Side-chain swaps in a minibinder against a DapH/DapD/GlmU-related protein

The target was a bacterial DapH/DapD/GlmU-related protein, or possibly one domain of it. Its site lay mostly near the N-terminus, on two strands and the adjoining loops.

Target sequence: MNHPVVLRTLRPSAEIAIGEDVGISGASICAATSITIGDGTLLGANVSIVDTDFHPIESAARRYSSMPDPSEHDKVTIGPNVFIGTNTIVLKGSSIGEGSVVGAGSVIKGKFPPRSIIAGNPARVIRQFSVGDSTAHEHRVDQVGER

Starting binder, 94 residues: DLDAAVTLTLLRDDDNNLVARITVPAVDINGKWTFRIKTKSGKELVIAVDVFKADDDEKPFRIFINGEEVTGSTKNVEVVKNDDGSYTVTITLN

Backbone model:
């Protein structure tokens, strides 16, 4: 059961864009605005990515309330060559910079820089890769325009 | 709510073909629903579902893959109307 990828757009104008060579193991991606996943990114099993709260946080009758209005700040952007560990939840408005690694079971809320180790609930940057630790620049040639 | 959403499930069948399974709910949701997926070869798979009101004997949606409408009754396409009035469309790609 590690093959199905469930994608939902919750509004007619919502978009899910998944780049080339993305590996996904049984993830759920629900967009009310926009969710973008960059090339070469790997999602571990049971990863959940949402760009909405689905219902207002301060509603007494949540089952019957409409979704909150979309905002450009709600968009979720996952960069290229990111690894997201199993059972991670990515919440509205989050971004993860290219080449970052997210530890299993994390809850991602906020904007995270590239080439970082990120983990926890709430997630934090554990460390950033040094220049000598980065993957070779040549790995990025097929993702970046030549010249 | 989630029961008012067009759902796309991507999976591999026993022959390792990519299969797109689209569920159109029975609730009244009119509009265009779009999914964009790049394959390993760099080719883009754009699945668009137009949902509209239709007569009782017609499907209330049209599905497009890369701009080409998916018509039912081909060997690669199966359309099922479920007991709850929703539709499940299974498309074998490749």
């Amino acid at each position: 059961m590690n093959h199905p990828v469930v994608l939902r757009t919750l509004r007619p104008s919502a978009e899910i864009a998944i780049g080339e060579d993305v590996g996904i193991s049984g993830a759920s991606i629900c967009a009310a605005t926009s969710i973008t996943i960059g090339d070469g990114t790997l999602l571990g099993a049971n990863v959940s990515i949402v760009d909405t709260d689905f219902h207002p946080i301060e509603s007494a009758a949540r089952r019957y309330s409409s979704m909150p209005d979309p905002s450009e700040h709600d968009k979720v952007t996952i960069g290229p060559n990111v690894f997201i560990g199993t059972n991670t939840i990515v919440l509205k408005g989050s971004s993860i910079g290219e080449g970052s690694v997210v530890g299993a079971g994390s809850v991602i809320k906020g904007k995270f820089p590239p080439r970082s180790i990120i983990a926890g609930n709430p997630a934090r940057v554990i460390r950033q890769f040094s220049v000598g630790d980065s993957t070779a620049h040549e790995h990025r040639v097929d993702q970046v325009g030549e010249r | 709510d989630l029961d008012a959403a067009v759902t796309l499930t991507l999976l591999r069948d026993d022959d390792n073909n990519l299969v797109a399974r689209i569920t159109v709910p029975a609730v009244d949701i009119n509009g265009k629903w779009t999914f964009r997926i790049k394959t390993k070869s760099g080719k883009e798979l754009v699945i668009a579902v137009d949902v509209f009101k239709a007569d009782d004997d017609e499907k209330p949606f049209r599905i497009f893959i890369n701009g080409e409408e998916v018509t039912g009754s081909t060997k690669n396409v199966e359309v099922v109307k479920n007991d709850d009035g929703s539709y499940t469309v299974t498309i074998t790609l490749n």

The strands comprised target residues 5–9 and 15–18, joined by a loop containing target P12. Below, residues belong to the binder unless marked as the target's, and each design is compared with the incumbent, the best design up to that point. Every structure and binding outcome was computed, and none was measured.

Design 1. L2P left predicted binding about the same. In the N-terminal loop, leucine had rested against target F54, whereas proline only grazed target H55, and F35 lost its packing with target I16. These losses seemed to cost little, and the starting binder remained the incumbent.

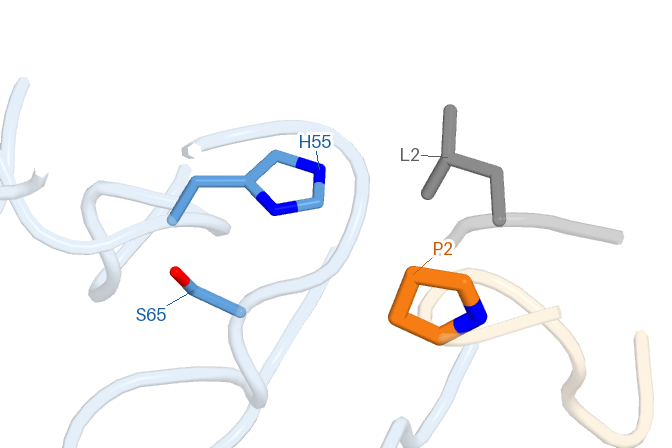
L2P near target H55 and S65, with the old binder laid onto the new pose, the old side chain gray, the new one orange and target residues blue. Each close-up shows one of several predicted models, with close polar atoms joined by dashes; some don't hold up in repeat predictions, and the text doesn't count them.

Design 2. T9V, N30S and W33H together made predicted binding much stronger. On strand 1, valine packed against target V6, where threonine had met target P4. Loop residue 30 still only brushed target P12. On strand 3, histidine kept tryptophan's packing with target T9, R11 and P12, gave up target L10, and added hydrogen bonds to target T9 and the backbone of target R11. K32 and T34 gained backbone hydrogen bonds to target S13 and A14, although L2 and L8 lost packing. A smaller, polar ring may have let the strands pair more closely, but no swap was tested alone. All three were carried forward.

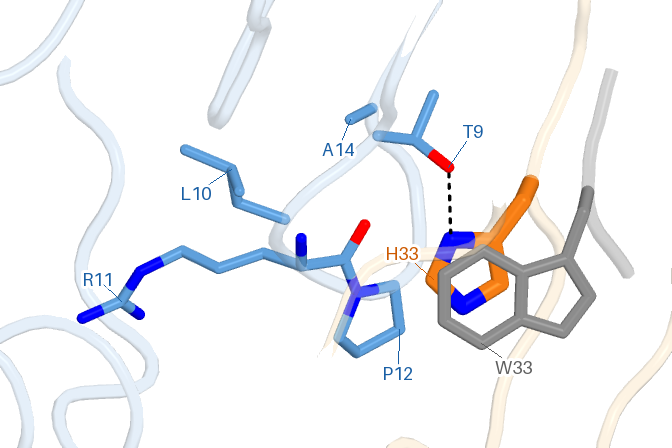
W33H with target T9, L10, R11, P12 and A14.

Design 3. With G31L, predicted binding was much weaker. The loop leucine packed against target P12, which glycine had hardly reached, but H33 lost both that proline and its bond to the target R11 backbone. V9 also left target V6. The added bulk, or the loss of glycine's flexibility, probably disturbed the neighboring fit.

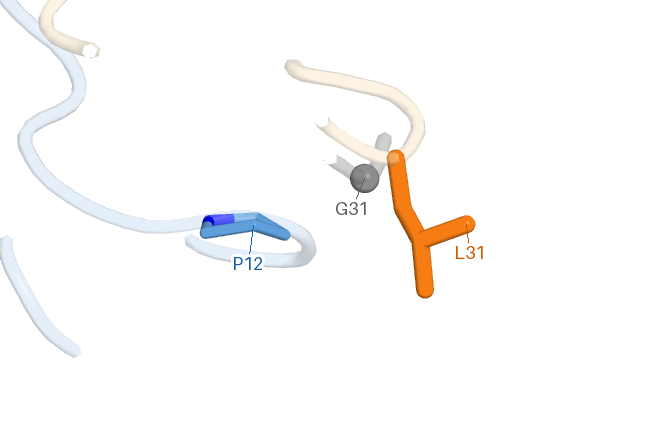
G31L beside target P12.

Design 4. I29L gave much stronger predicted binding and became the incumbent. Both isomers made only glancing contact with target L10 and P12, so the contacts did not explain the gain. Moving the side-chain branch away from the backbone may have suited this binder loop.

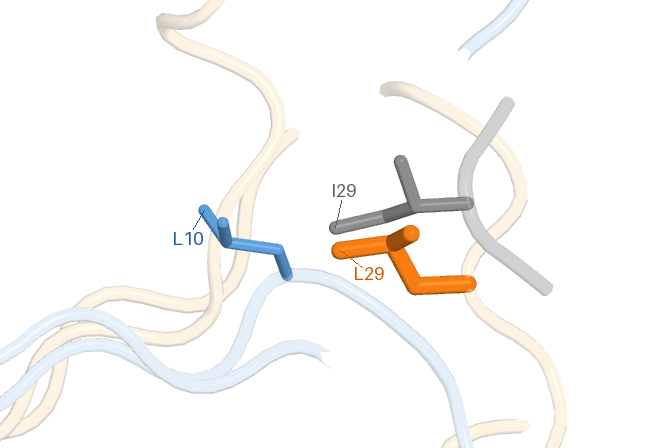
I29L beside target L10.

Design 5. V9N, R12Y and F35W weakened predicted binding greatly. Asparagine gave up valine's packing against target V6, and tyrosine, also on strand 1, scarcely reached target N2. On strand 3, tryptophan kept phenylalanine's contacts with target L7, T9 and I16 and added a hydrogen bond to the target L7 backbone. However, H33 lost its hold on target R11 and P12, and the losses apparently outweighed the new bond.

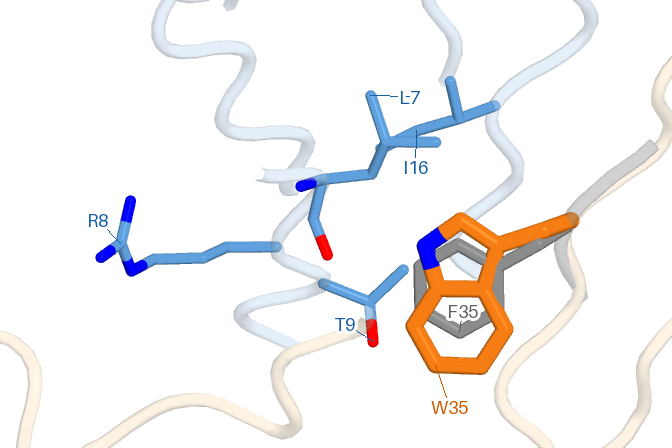
F35W among target L7, R8, T9 and I16.

Design 6. After L2F, predicted binding was essentially unchanged, and the incumbent stayed. Packing shifted from target F54 to target H55, with no evident benefit from the aromatic ring.

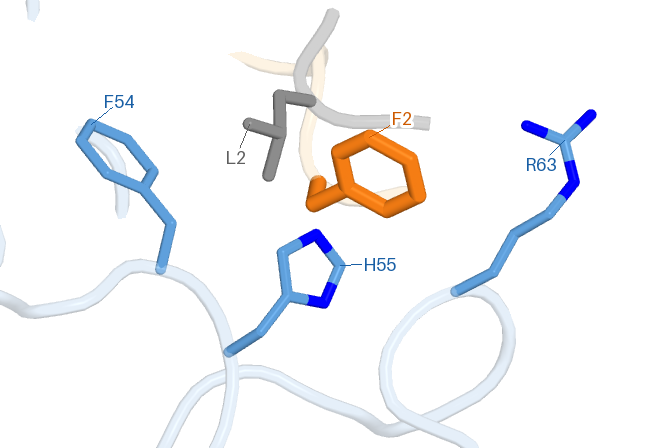
L2F with target F54, H55 and R63.

Design 7. V9S and K38M led to weaker predicted binding. Serine only skimmed target V5 and V6, losing valine's hydrophobic packing. On strand 3, methionine preserved lysine's backbone bond to target I18 and its packing with target G19 and E20, but removed a positive charge beside that glutamate. Either swap could have been responsible.

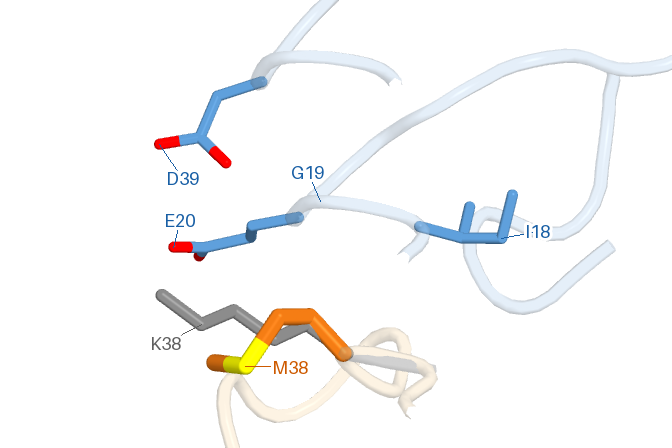
K38M with target I18, G19, E20 and D39.

Design 8. L2A, S30D and T34R made little difference to predicted binding and were not kept. Alanine lost target F54, and aspartate stayed at the fringe of target P12. Arginine, like threonine, paired with the backbone of target A14 and I16 and lay against target E15. Main-chain bonds can survive a very different side chain, which may explain the tolerance.

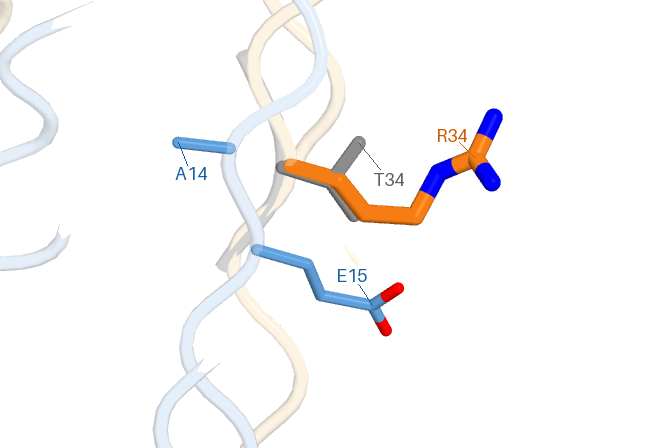
T34R with target A14 and E15.

Design 9. Combining L10W, L29F and T39N made predicted binding far weaker. Tryptophan kept the strand 1 backbone bond to target V5 and added packing with target L7, while residue 39 remained marginal to target E20. Phenylalanine pressed against target L10, R11 and P12, and H33 lost its contact with that proline. As in design 3, a bulkier loop residue may have competed with the histidine, though the other swaps could have contributed.

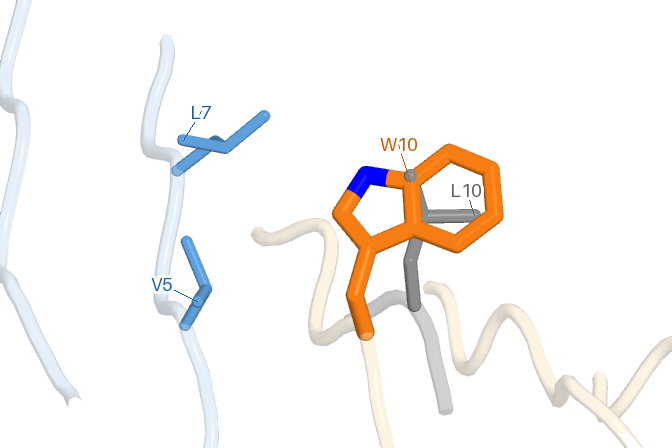
L10W with target V5 and L7.

Design 10. K32V held predicted binding about level and was not adopted. The strand 3 backbone bond to target S13 persisted, suggesting that this position contributed mainly through its main chain.

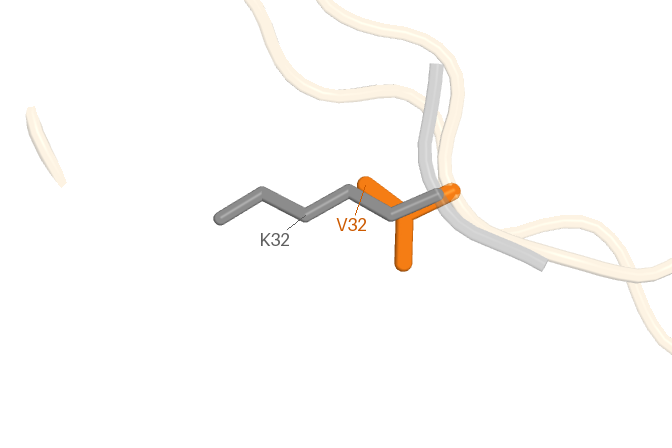
K32V, with no target residue near enough to draw.

Design 11. With L2P and V79T, predicted binding was comparable to that of the incumbent, which stayed. Proline lay against target H55 in place of target F54, and residue 79, on strand 6, had no steady target contact in either form. Position 2 again looked permissive.

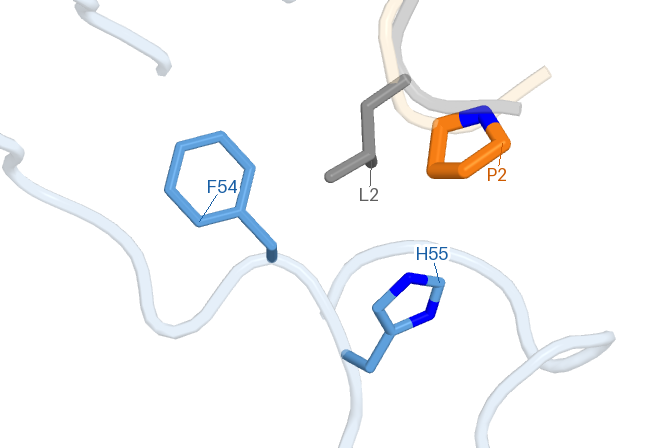
L2P with target F54 and H55.

Design 12. L2F, A4E and K32H produced weaker predicted binding. Phenylalanine moved to target R8 and C30, away from leucine's partner, target F54, and A5 gained packing with target L10. Residue 4 still only brushed target L10, and histidine retained the backbone bond to target S13. The N-terminal loop seemed to have shifted, but the contacts offered no clear cause for the decline.

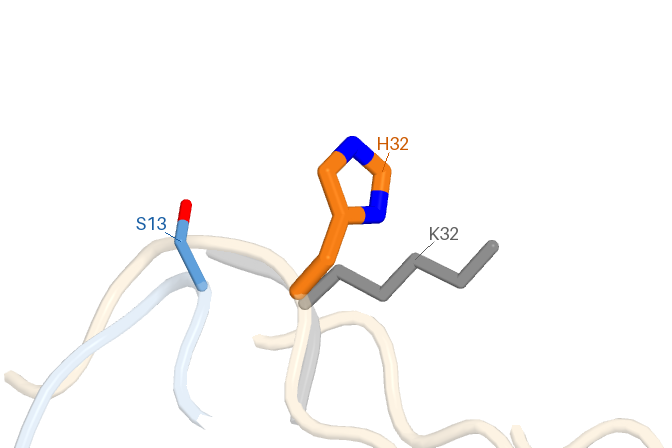
K32H beside target S13.

Design 13. K38I alone weakened predicted binding. The backbone bond to target I18 and the packing with target G19 and E20 survived. Since methionine had also appeared in a design predicted to be weaker, lysine's charge plausibly suited this acidic part of the target better than a hydrophobic group did.

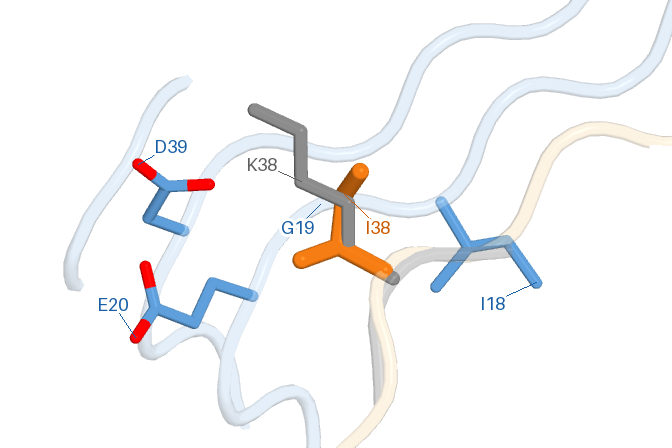
K38I with target I18, G19, E20 and D39.

Design 14. For V6N, V9W and H33Q, predicted binding was much weaker, and the binder could not be placed reliably. Previously, V6 and H33 had hydrogen-bonded to target T9, and V9 had packed against target V6. Both contacting strands were altered, but the uncertain placement left the new contacts unknown.

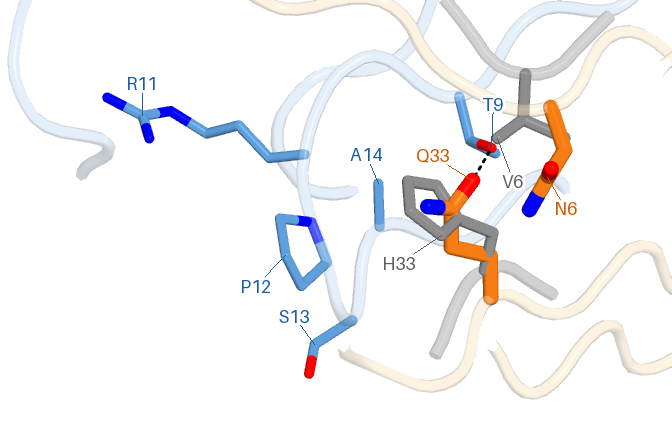
H33Q and V6N with target T9, R11, P12, S13 and A14.

Design 15. V6Y by itself made predicted binding much weaker. Tyrosine retained valine's backbone hydrogen bonding to target T9, so the contacts left the drop unexplained. Together with the asparagine design, this suggested that a compact hydrophobic residue suited this end of strand 1.

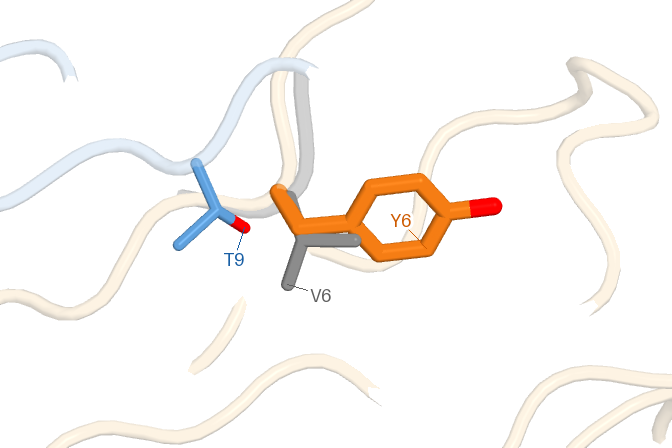
V6Y beside target T9.

Design 16. T39K and A48L strengthened predicted binding, and both entered the incumbent. On strand 3, lysine only grazed target E20, as threonine had, and residue 48 on strand 4 had no steady target contact before or after. Longer-range charge attraction or better packing within the binder might have helped, but the contacts established neither.

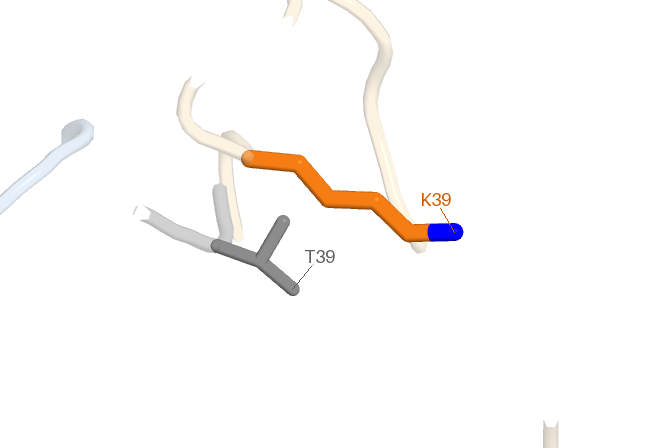
T39K, with no target residue close enough to show.

Design 17. A5S, T34V and F35L resulted in far weaker predicted binding. Serine added target L10 to alanine's contact with target R8, valine preserved threonine's contacts, and K40 gained a salt bridge to target D21. Leucine still met target L7 and I16 but no longer reached target T9. Loss of the broad aromatic ring was a plausible cause, though it was not isolated.

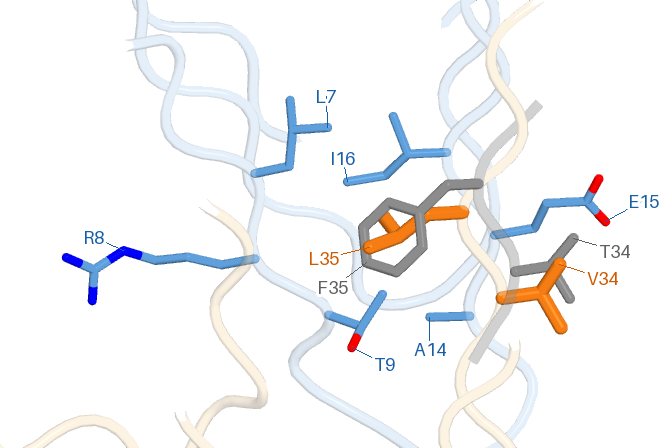
T34V and F35L with target L7, R8, T9, A14, E15 and I16.

Design 18. R36E left predicted binding much weaker. On strand 3, glutamate kept the backbone bonds to target I16 and I18 and the packing with target A17, but lost arginine's packing and salt bridge with target E15. T34 also lost target E15, and K38 lost a salt bridge to target D39. Repulsion between the glutamates was the likely cause, and a new bridge from K40 to target D21 did not compensate.

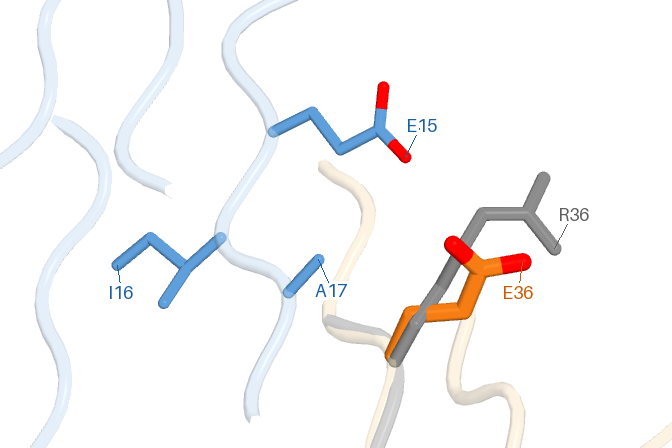
R36E with target E15, I16 and A17.

The best overall was design 16, carrying T9V, I29L, N30S, W33H, T39K and A48L. Its predicted binding was much stronger than the starting binder's, and its interface was modelled with confidence.

Final sequence: DLDAAVTLVLLRDDDNNLVARITVPAVDLSGKHTFRIKKKSGKELVILVDVFKADDDEKPFRIFINGEEVTGSTKNVEVVKNDDGSYTVTITLN

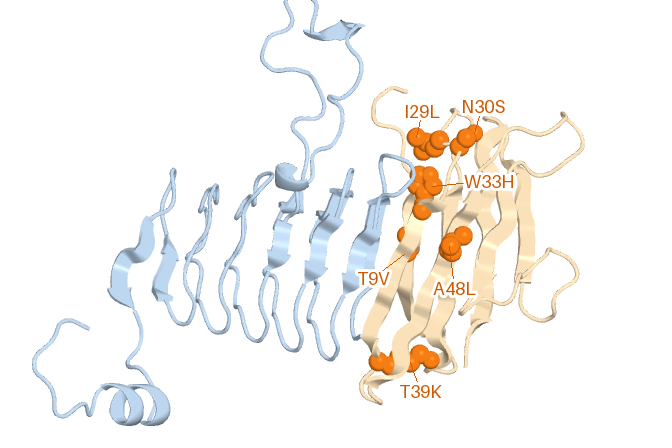
The final complex, with the target pale blue, the binder pale orange and side chains that differ from the start as orange spheres.

The predictions favored a binder that paired backbones with both target strands: residues 6, 8 and 10 along target T9, L7 and V5, and residues 32, 34, 36 and 38 along target S13 to I18. On that frame they favored compact valines at 6 and 9, a hydrogen-bonding histidine at 33 against target T9, R11 and P12, and phenylalanine at 35 across target L7, T9 and I16. The evidence for 9, 33 and 35 came only from combined swaps. Positive side chains were preferred at 36 and 38, and perhaps 39, facing target E15, E20 and D39. The loop fared best with leucine at 29 and glycine at 31, while positions 2, 32 and 34 tolerated some variety. The changes to avoid were a negative charge at 36, hydrophobic replacements at 38, a large ring at 6, and extra loop bulk that gained contact with target P12 at the expense of H33.